# Antibody mutations against a YgiT-type zinc finger protein

The target is a bacterial YgiT-type zinc finger protein: MTCFECGGEIIRKTTSFIMYDTDHKPVLFEDVEAGECTQCGEKYLDGHTVEKIEKILEGGASGSTREIKVPVISLAA

The starting antibody Fv (H: heavy, L: light, each numbered sequentially): VH: EVQLVESGGGLVQPGGSLRLSCAASGFVFSQYEMNWVRQAPGKGLEWVGFIRDKAKGETTEYSTSVKGRFTISRDNSKNTLYLQMNSLRAEDTAVYYCARSLQGEASFFWGQGTLVTVSS VL: DIQMTQSPSSLSASVGDRVTITCRASSSSSWLHWYQQKPGKAPKLLIYDVSTLKSGVPSRFSGSGSGTDYTLTISSLQPEDFATYYCQQMYLGTATFGQGTKLEIK

This is the structural model for those sequences.
Amino acid sequence: MTCFECGGEIIRKTTSFIMYDTDHKPVLFEDVEAGECTQCGEKYLDGHTVEKIEKILEGGASGSTREIKVPVISLAA
Amino acid sequence: EVQLVESGGGLVQPGGSLRLSCAASGFVFSQYEMNWVRQAPGKGLEWVGFIRDKAKGETTEYSTSVKGRFTISRDNSKNTLYLQMNSLRAEDTAVYYCARSLQGEASFFWGQGTLVTVSS
Amino acid sequence: DIQMTQSPSSLSASVGDRVTITCRASSSSSWLHWYQQKPGKAPKLLIYDVSTLKSGVPSRFSGSGSGTDYTLTISSLQPEDFATYYCQQMYLGTATFGQGTKLEIK
Repeated sequence: MTCFECGGEIIRKTTSFIMYDTDHKPVLFEDVEAGECTQCGEKYLDGHTVEKIEKILEGGASGSTREIKVPVISLAA
Repeated sequence: EVQLVESGGGLVQPGGSLRLSCAASGFVFSQYEMNWVRQAPGKGLEWVGFIRDKAKGETTEYSTSVKGRFTISRDNSKNTLYLQMNSLRAEDTAVYYCARSLQGEASFFWGQGTLVTVSS
Repeated sequence: DIQMTQSPSSLSASVGDRVTITCRASSSSSWLHWYQQKPGKAPKLLIYDVSTLKSGVPSRFSGSGSGTDYTLTISSLQPEDFATYYCQQMYLGTATFGQGTKLEIK
């Protein structure tokens, strides 16, 4: 499989990333199967994965949730 | 509900300029790639170009037919995609669609289109 | 640049027929998608990545192919399937559509 951006080789791997739902709340997606270009590092999601992610972001909380605490540090002085 | 509404189409003379807008709602606009696709009357679809999401630096790519004449931009604070068209030619006459995509995946969500006519 | 050639350019068929539309690309890429467009409407995605059916699309649609040659098949044509069909390939930062195949009722 050939990278859309640079023409390099794509390998399959598991990744994680954050997207924001329509309420602008962060959602961490873990254990996402994706392609990654070995040359430029671009990530490629399967269409069915994108469909699932979009459904979650547009209207669904996952039924089984794990939450993490993230410190908030203001640099305003 | 996800919506894309194009505007700014109309009649313009060859060599003229026109700016199209696409108002987006129902999703976090800055997270998505945005595309322009055109369709000349009675003809097929032609990809015009796209602008990447915020995390990828909003860089652009264009088809060879418009490169150097058209500029795609976005204003994430207004949830709006733009197409600036300069040096217009008769062959640029088309319905122009905006379309949303993610990560180069072909799940385009399409607007309804706006007609641009380039004629004397 | 990528060049995409569909065949046939138009096709007449009857309800219940098996229909095959082909797409030939100038480059080998699995980033190949199929769209359906009805008059006055925006295109609708049917199949992405050669063979993956979009959620909600009837199972009578299927895609296949490799290298530079790809096909869209409708196994038993329905009245709502009369439309124009486009393939699309994405390669090296660009996208290209085929010229389209118009499927008409016989």

Every structure and binding outcome here is a computational prediction, not a measurement.

## Around target F4 and E5

H:R52M replaces an arginine that forms a salt bridge with target E5. Compared with the parent sequence, meaning the best design so far, the mutant is predicted to bind about equally well and is not kept. Methionine only grazes E5 and L:L92 loses its contacts with target F4 and C6, so the bridge looks dispensable here.

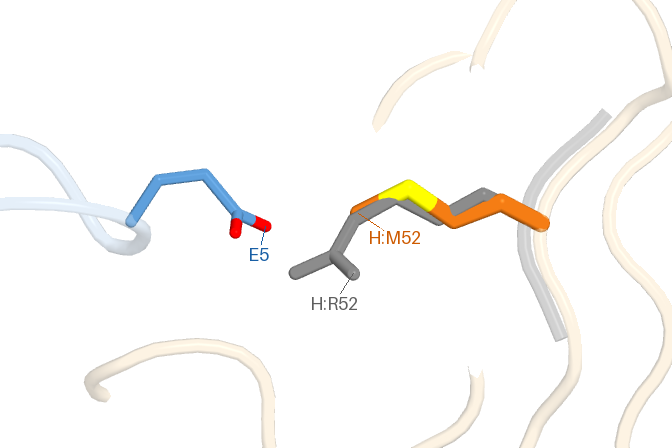
H:R52M beside target E5, with the old side chain gray, the new one orange and target residues blue. Here and below, any dashes link polar atoms that lie close in one sampled model; the text follows the consensus of the predictions, so the two can differ.

H:R52W trades the same salt bridge for a large aromatic ring. Predicted binding is again unchanged, and arginine stays. Tryptophan packs against target E5, further suggesting that this position needs no charge.

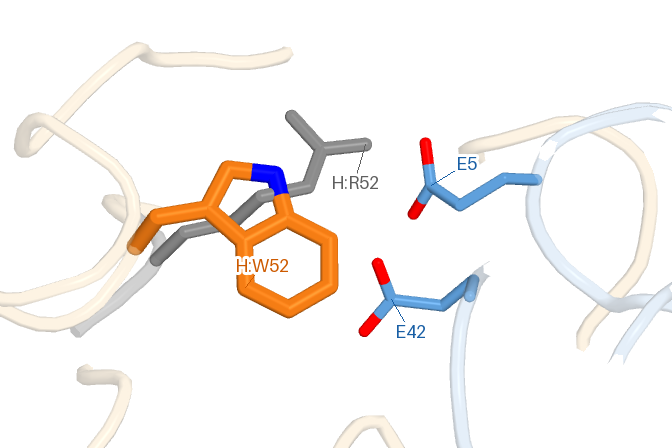
H:R52W with target E5 and E42.

L:G93E alters a CDR-L3 glycine whose backbone hydrogen-bonds to that of target F4. The prediction holds level, so glycine remains. The backbone bond survives, and the glutamate's packing on target E5 may offset their like charges.

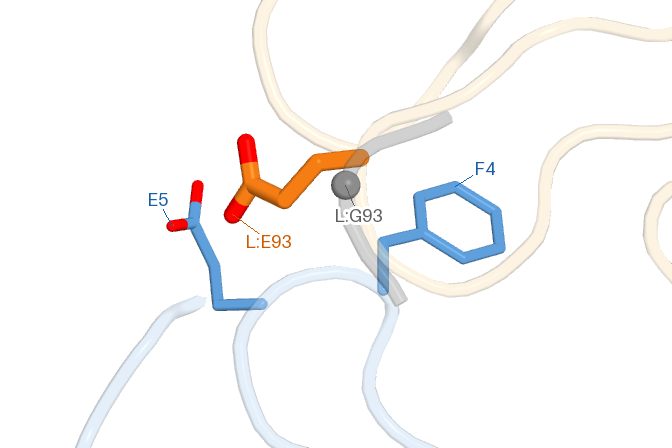
L:G93E with target F4 and E5.

## The heavy-chain loops and target E42 and E54

H:V28Y + H:R100Y + H:Q103W + L:D49S changes several sites together. H:V28 packs on target Y20 and H24, H:R100 pairs with E54 and E58, H:Q103 brushes E42, K43 and Y44, and L:D49 sits near the like-charged D46. The mutant brings neither a predicted gain nor a loss and is set aside. H:Y28 keeps the old packing, H:Y100 hydrogen-bonds to target E54, H:W103 lies against F17, K43 and L45, and L:S49 makes no lasting contact. Individual effects may cancel.

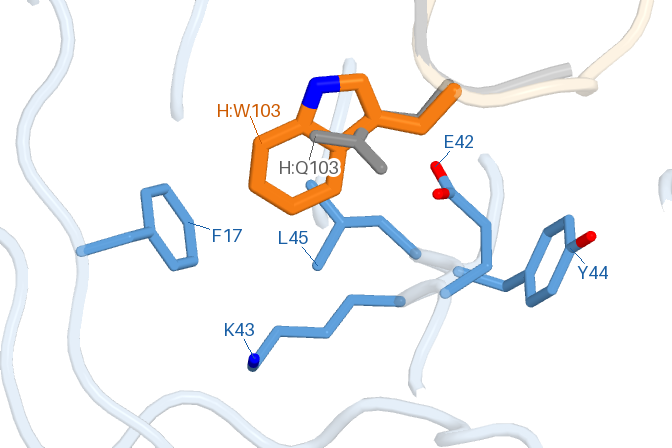
H:Q103W with target F17, E42, K43, Y44 and L45.

H:Y32I replaces a tyrosine in faint contact with target E54. Predicted binding stays about the same, and tyrosine is retained. Isoleucine has no stable contact, but there was probably little to lose.

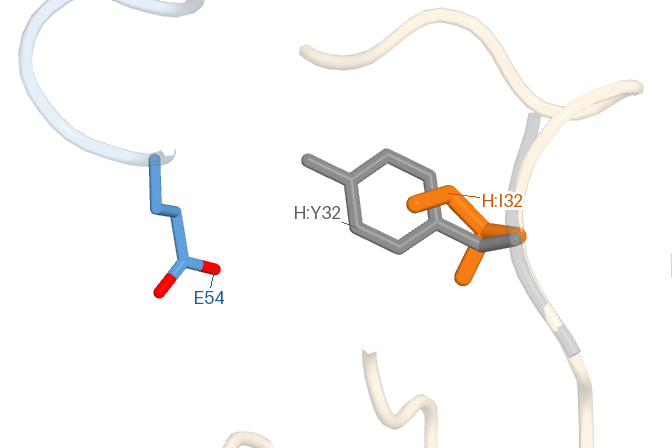
H:Y32I near target E54.

H:K56S shortens a lysine that packs on target E42 and forms a salt bridge with it. This mutant is predicted to bind much like the parent sequence, which stands. Serine loses the contact, so this bridge also seems to contribute little.

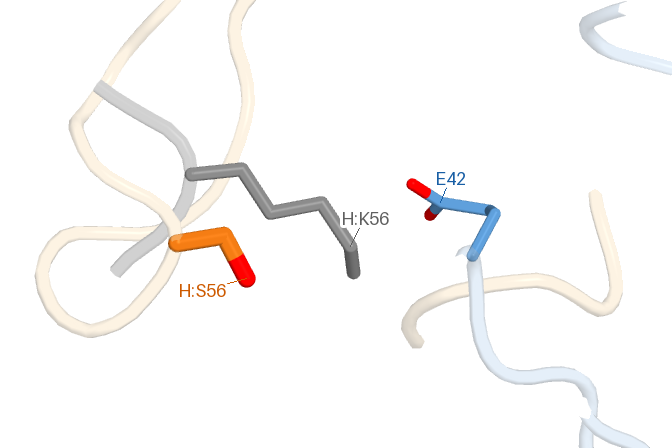
H:K56S near target E42.

H:G104Y adds a ring at a CDR-H3 glycine with no consistent target contact. The mutant is predicted to bind more tightly and becomes the parent sequence. Tyrosine only skims target E42 and Y44, which does not explain the gain. It may fill space or restrict a flexible loop.

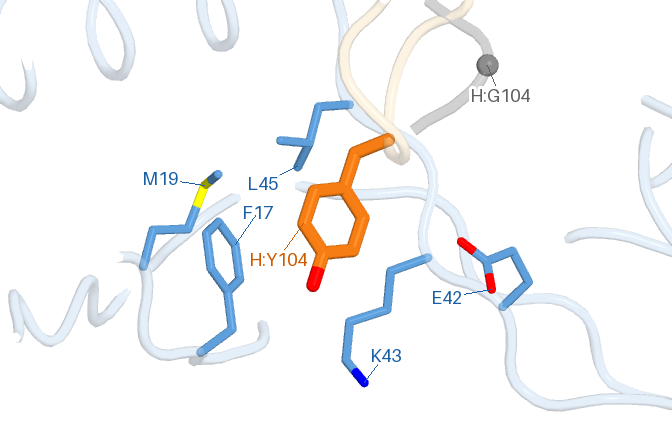
H:G104Y with target F17, M19, E42, K43 and L45, the old binder overlaid on the new pose.

H:Y104D swaps that lightly touching tyrosine for a small acid. The result is a predicted loss, so tyrosine stays. Aspartate packs on target Y44 but brings its negative charge close to E42. Repulsion and lost bulk are both plausible causes.

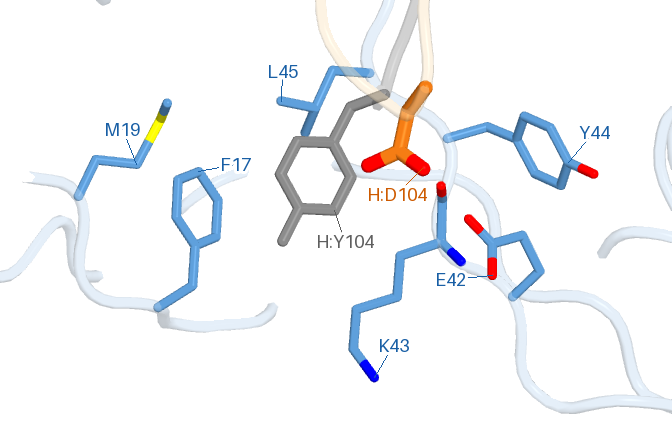
H:Y104D with target F17, M19, E42, K43, Y44 and L45.

## The cradle for target F4

H:F50P replaces a phenylalanine packed against target F4. The mutant is predicted to bind worse and is dropped. Proline makes no lasting contact, and although H:A106 and L:W31 now pack on F4, H:R100 loses target E58 and H:L102 loses M19. Removing the ring, or straining the backbone with proline, may shift the interface.

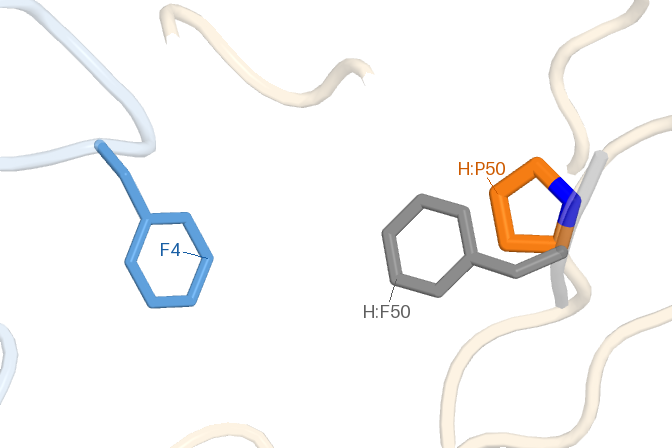
H:F50P beside target F4.

L:T94I changes a threonine that only grazes target F4. Weaker binding is predicted, and threonine remains. Isoleucine has no stable contact, and the surrounding contacts shift just as with H:F50P. The effect is probably indirect, perhaps through the shape of CDR-L3.

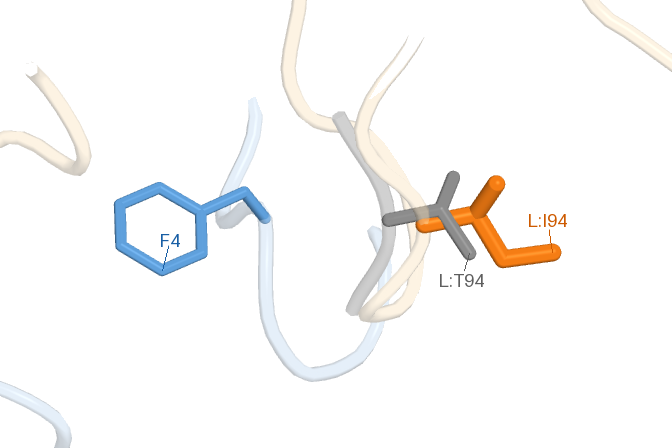
L:T94I beside target F4.

L:M90N puts a shorter, polar residue in place of a methionine that packs on target F4. It gives a predicted gain and is carried forward. Asparagine makes no consistent contact, and the light chain loses hydrogen bonds to the backbone of target T2 and F4. Meanwhile H:K56 packs on target E42, H:L102 reaches L45, and H:E105 bonds to the G47 backbone. The antibody may be settling into a position that suits its heavy chain.

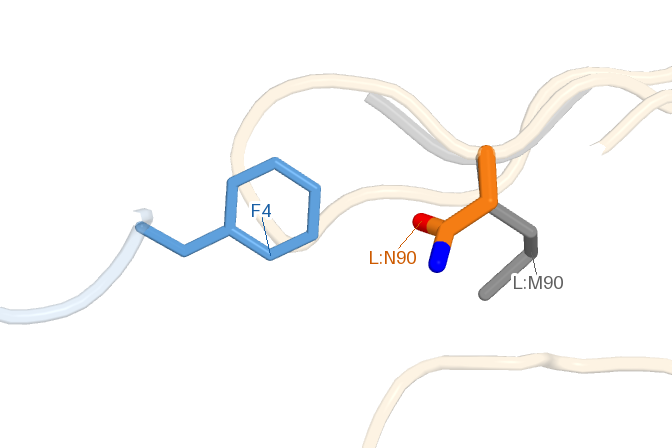
L:M90N beside target F4, the old binder overlaid on the new pose.

H:E33N + H:E105N + H:A106P + L:L92K involves both chains. H:E33 and H:A106 have no regular contacts, and L:L92 packs on target F4. H:E105 lies against target L45, D46, G47 and V50, bonding to the G47 backbone. The combination is predicted to bind better and becomes the parent sequence.

H:N33 still lacks contacts, H:N105 bonds to the target L45 backbone and packs on V50, and H:P106 meets F4. L:K92 makes a backbone bond with target F4 and packs on C6 and G7. Elsewhere, H:Y32 bonds to target E54 and H:Q103 to E5 and E42, while H:V28 leaves Y20 and H24. Shedding negative charge plausibly suits this acidic surface, but no single mutation can take the credit.

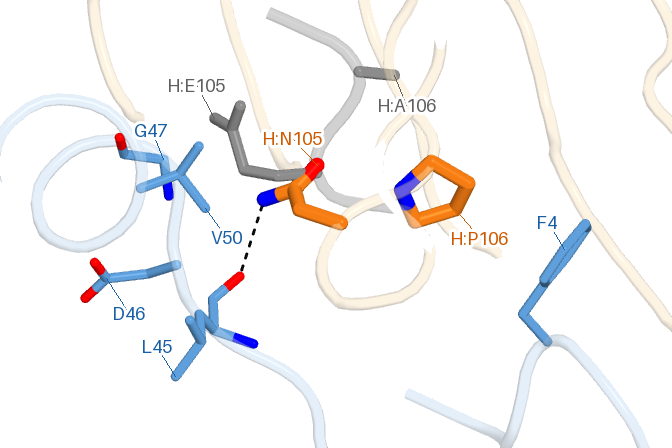
H:E105N and H:A106P with target F4, L45, D46, G47 and V50.

## The target's N-terminus

L:S29N lengthens a serine that just reaches target T2. Predicted binding is essentially unchanged, so serine stays. Asparagine merely brushes target M1 and T2, consistent with a position at the rim.

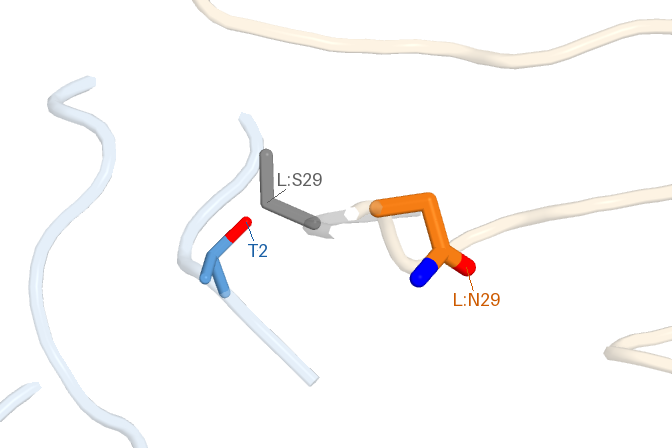
L:S29N near target T2.

## The acidic helix from target G47 to E58

H:Q31L + H:K56R + H:N105E + L:Y48R alters residues that all make polar contacts. H:Q31 packs on target M19 and Y20 and bonds to the Y20 backbone, H:K56 pairs with E42, and H:N105 bonds to the L45 backbone and touches V50. L:Y48 packs on target G47 and E51 and hydrogen-bonds to E51. The mutant is predicted to bind more weakly and is not kept.

H:L31 and H:E105 lose their bonds to the target backbone, while H:R56 still pairs with E42. L:R48 forms salt bridges with target E51 and E54, but H:R100 and H:Y32 lose their bonds to E54. The new arginine may simply displace existing partners, though the mutations cannot be judged separately.

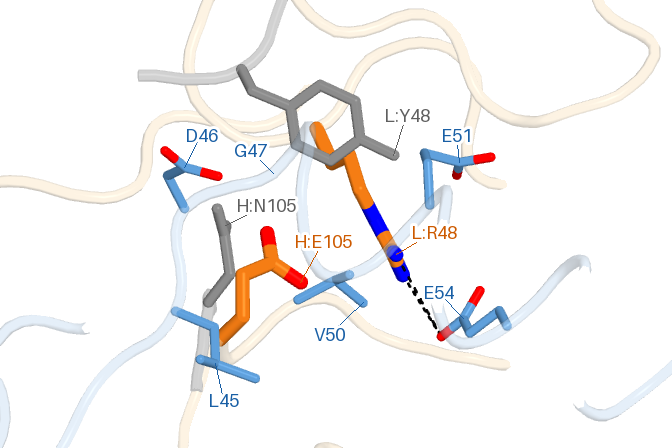
L:Y48R and H:N105E with target L45, D46, G47, V50, E51 and E54.

H:R100L removes the arginine's salt bridge to target E54. The predicted loss is large, and arginine stays. Leucine makes no lasting contact, H:Q103 loses its bonds to target E5 and E42, and L:W31 comes off F4. E54 seems to need a polar partner here, which tyrosine supplied in the earlier combination and leucine cannot.

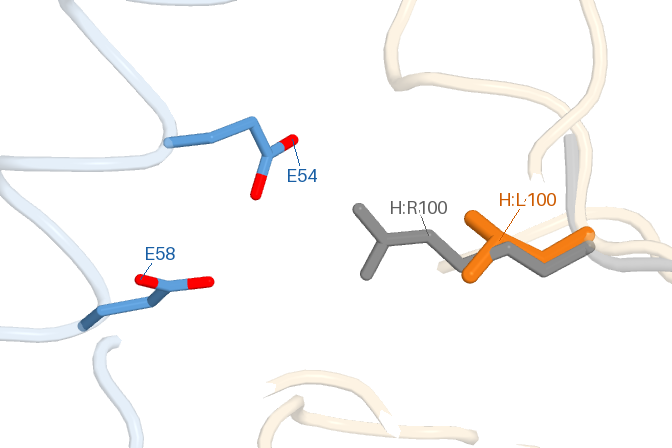
H:R100L with target E54 and E58.

L:D49L replaces an aspartate that now hydrogen-bonds to the target G47 backbone. Predicted binding is worse, so aspartate remains. Leucine only skims target M1, L45 and D46. Since serine was tolerated in the earlier combination, a small polar side chain may matter more than the charge.

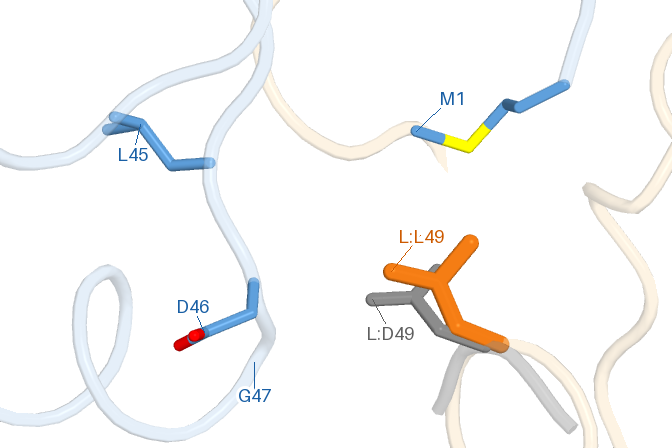
L:D49L with target M1, L45, D46 and G47.

L:K54Q neutralizes a lysine paired with target E51. The mutant is predicted to bind far more weakly, and lysine is retained. Glutamine hardly reaches E51, L:Y48 stops packing on it, and H:Q103 loses its bond to target E42. The salt bridge probably anchors this side of the interface.

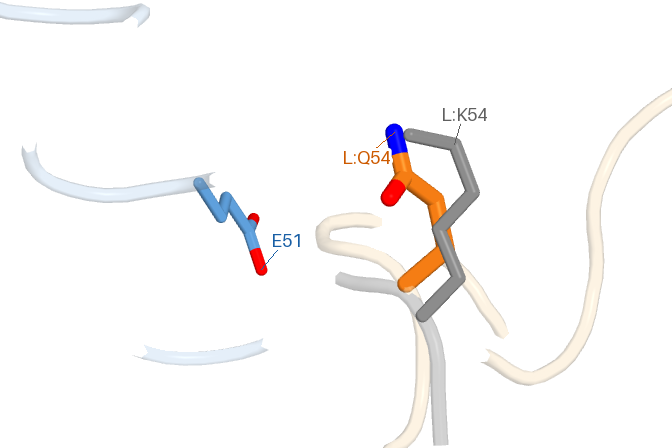
L:K54Q beside target E51.

## What this target wants

The best design carries H:E33N + H:G104Y + H:E105N + H:A106P + L:M90N + L:L92K. It has a confidently modelled interface and is predicted to bind far better than the starting antibody.

Its sequence: VH: EVQLVESGGGLVQPGGSLRLSCAASGFVFSQYNMNWVRQAPGKGLEWVGFIRDKAKGETTEYSTSVKGRFTISRDNSKNTLYLQMNSLRAEDTAVYYCARSLQYNPSFFWGQGTLVTVSS VL: DIQMTQSPSSLSASVGDRVTITCRASSSSSWLHWYQQKPGKAPKLLIYDVSTLKSGVPSRFSGSGSGTDYTLTISSLQPEDFATYYCQQNYKGTATFGQGTKLEIK

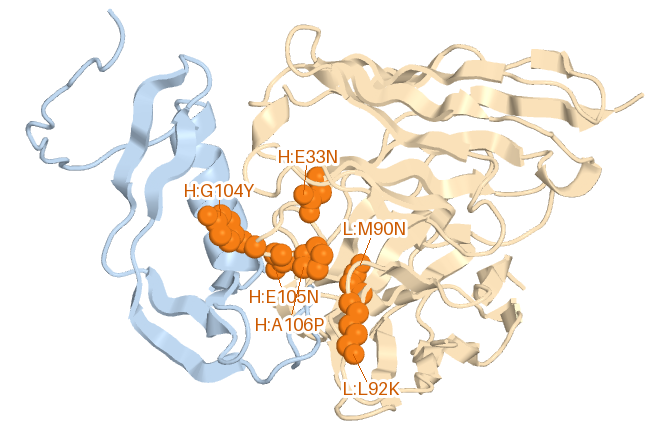
The final complex, with the target pale blue, the binder pale orange and side chains that differ from the start as orange spheres.

Most clearly, the predictions favor positive partners for the acidic helix: L:K54 for target E51 and H:R100 for E54. The salt bridges from H:R52 and H:K56 to target E5 and E42 appeared dispensable when tested.

They also favor an aromatic residue at H:104, where tyrosine ends up packing on target F17, M19, K43 and L45. Target F4 is cradled by H:F50, H:P106, L:W31 and L:N90, with backbone bonds from L:K92 and L:G93. Short polar side chains at L:49 and H:105 meet the backbone of target G47 and L45, although H:N105, like H:P106 and L:K92, is supported only as part of a combination.

The predictions argue against leucine at H:100 or L:49, a neutral replacement for L:K54, an acid at H:104 beside target E42, and disturbing the surroundings of target F4 with proline at H:50 or isoleucine at L:94.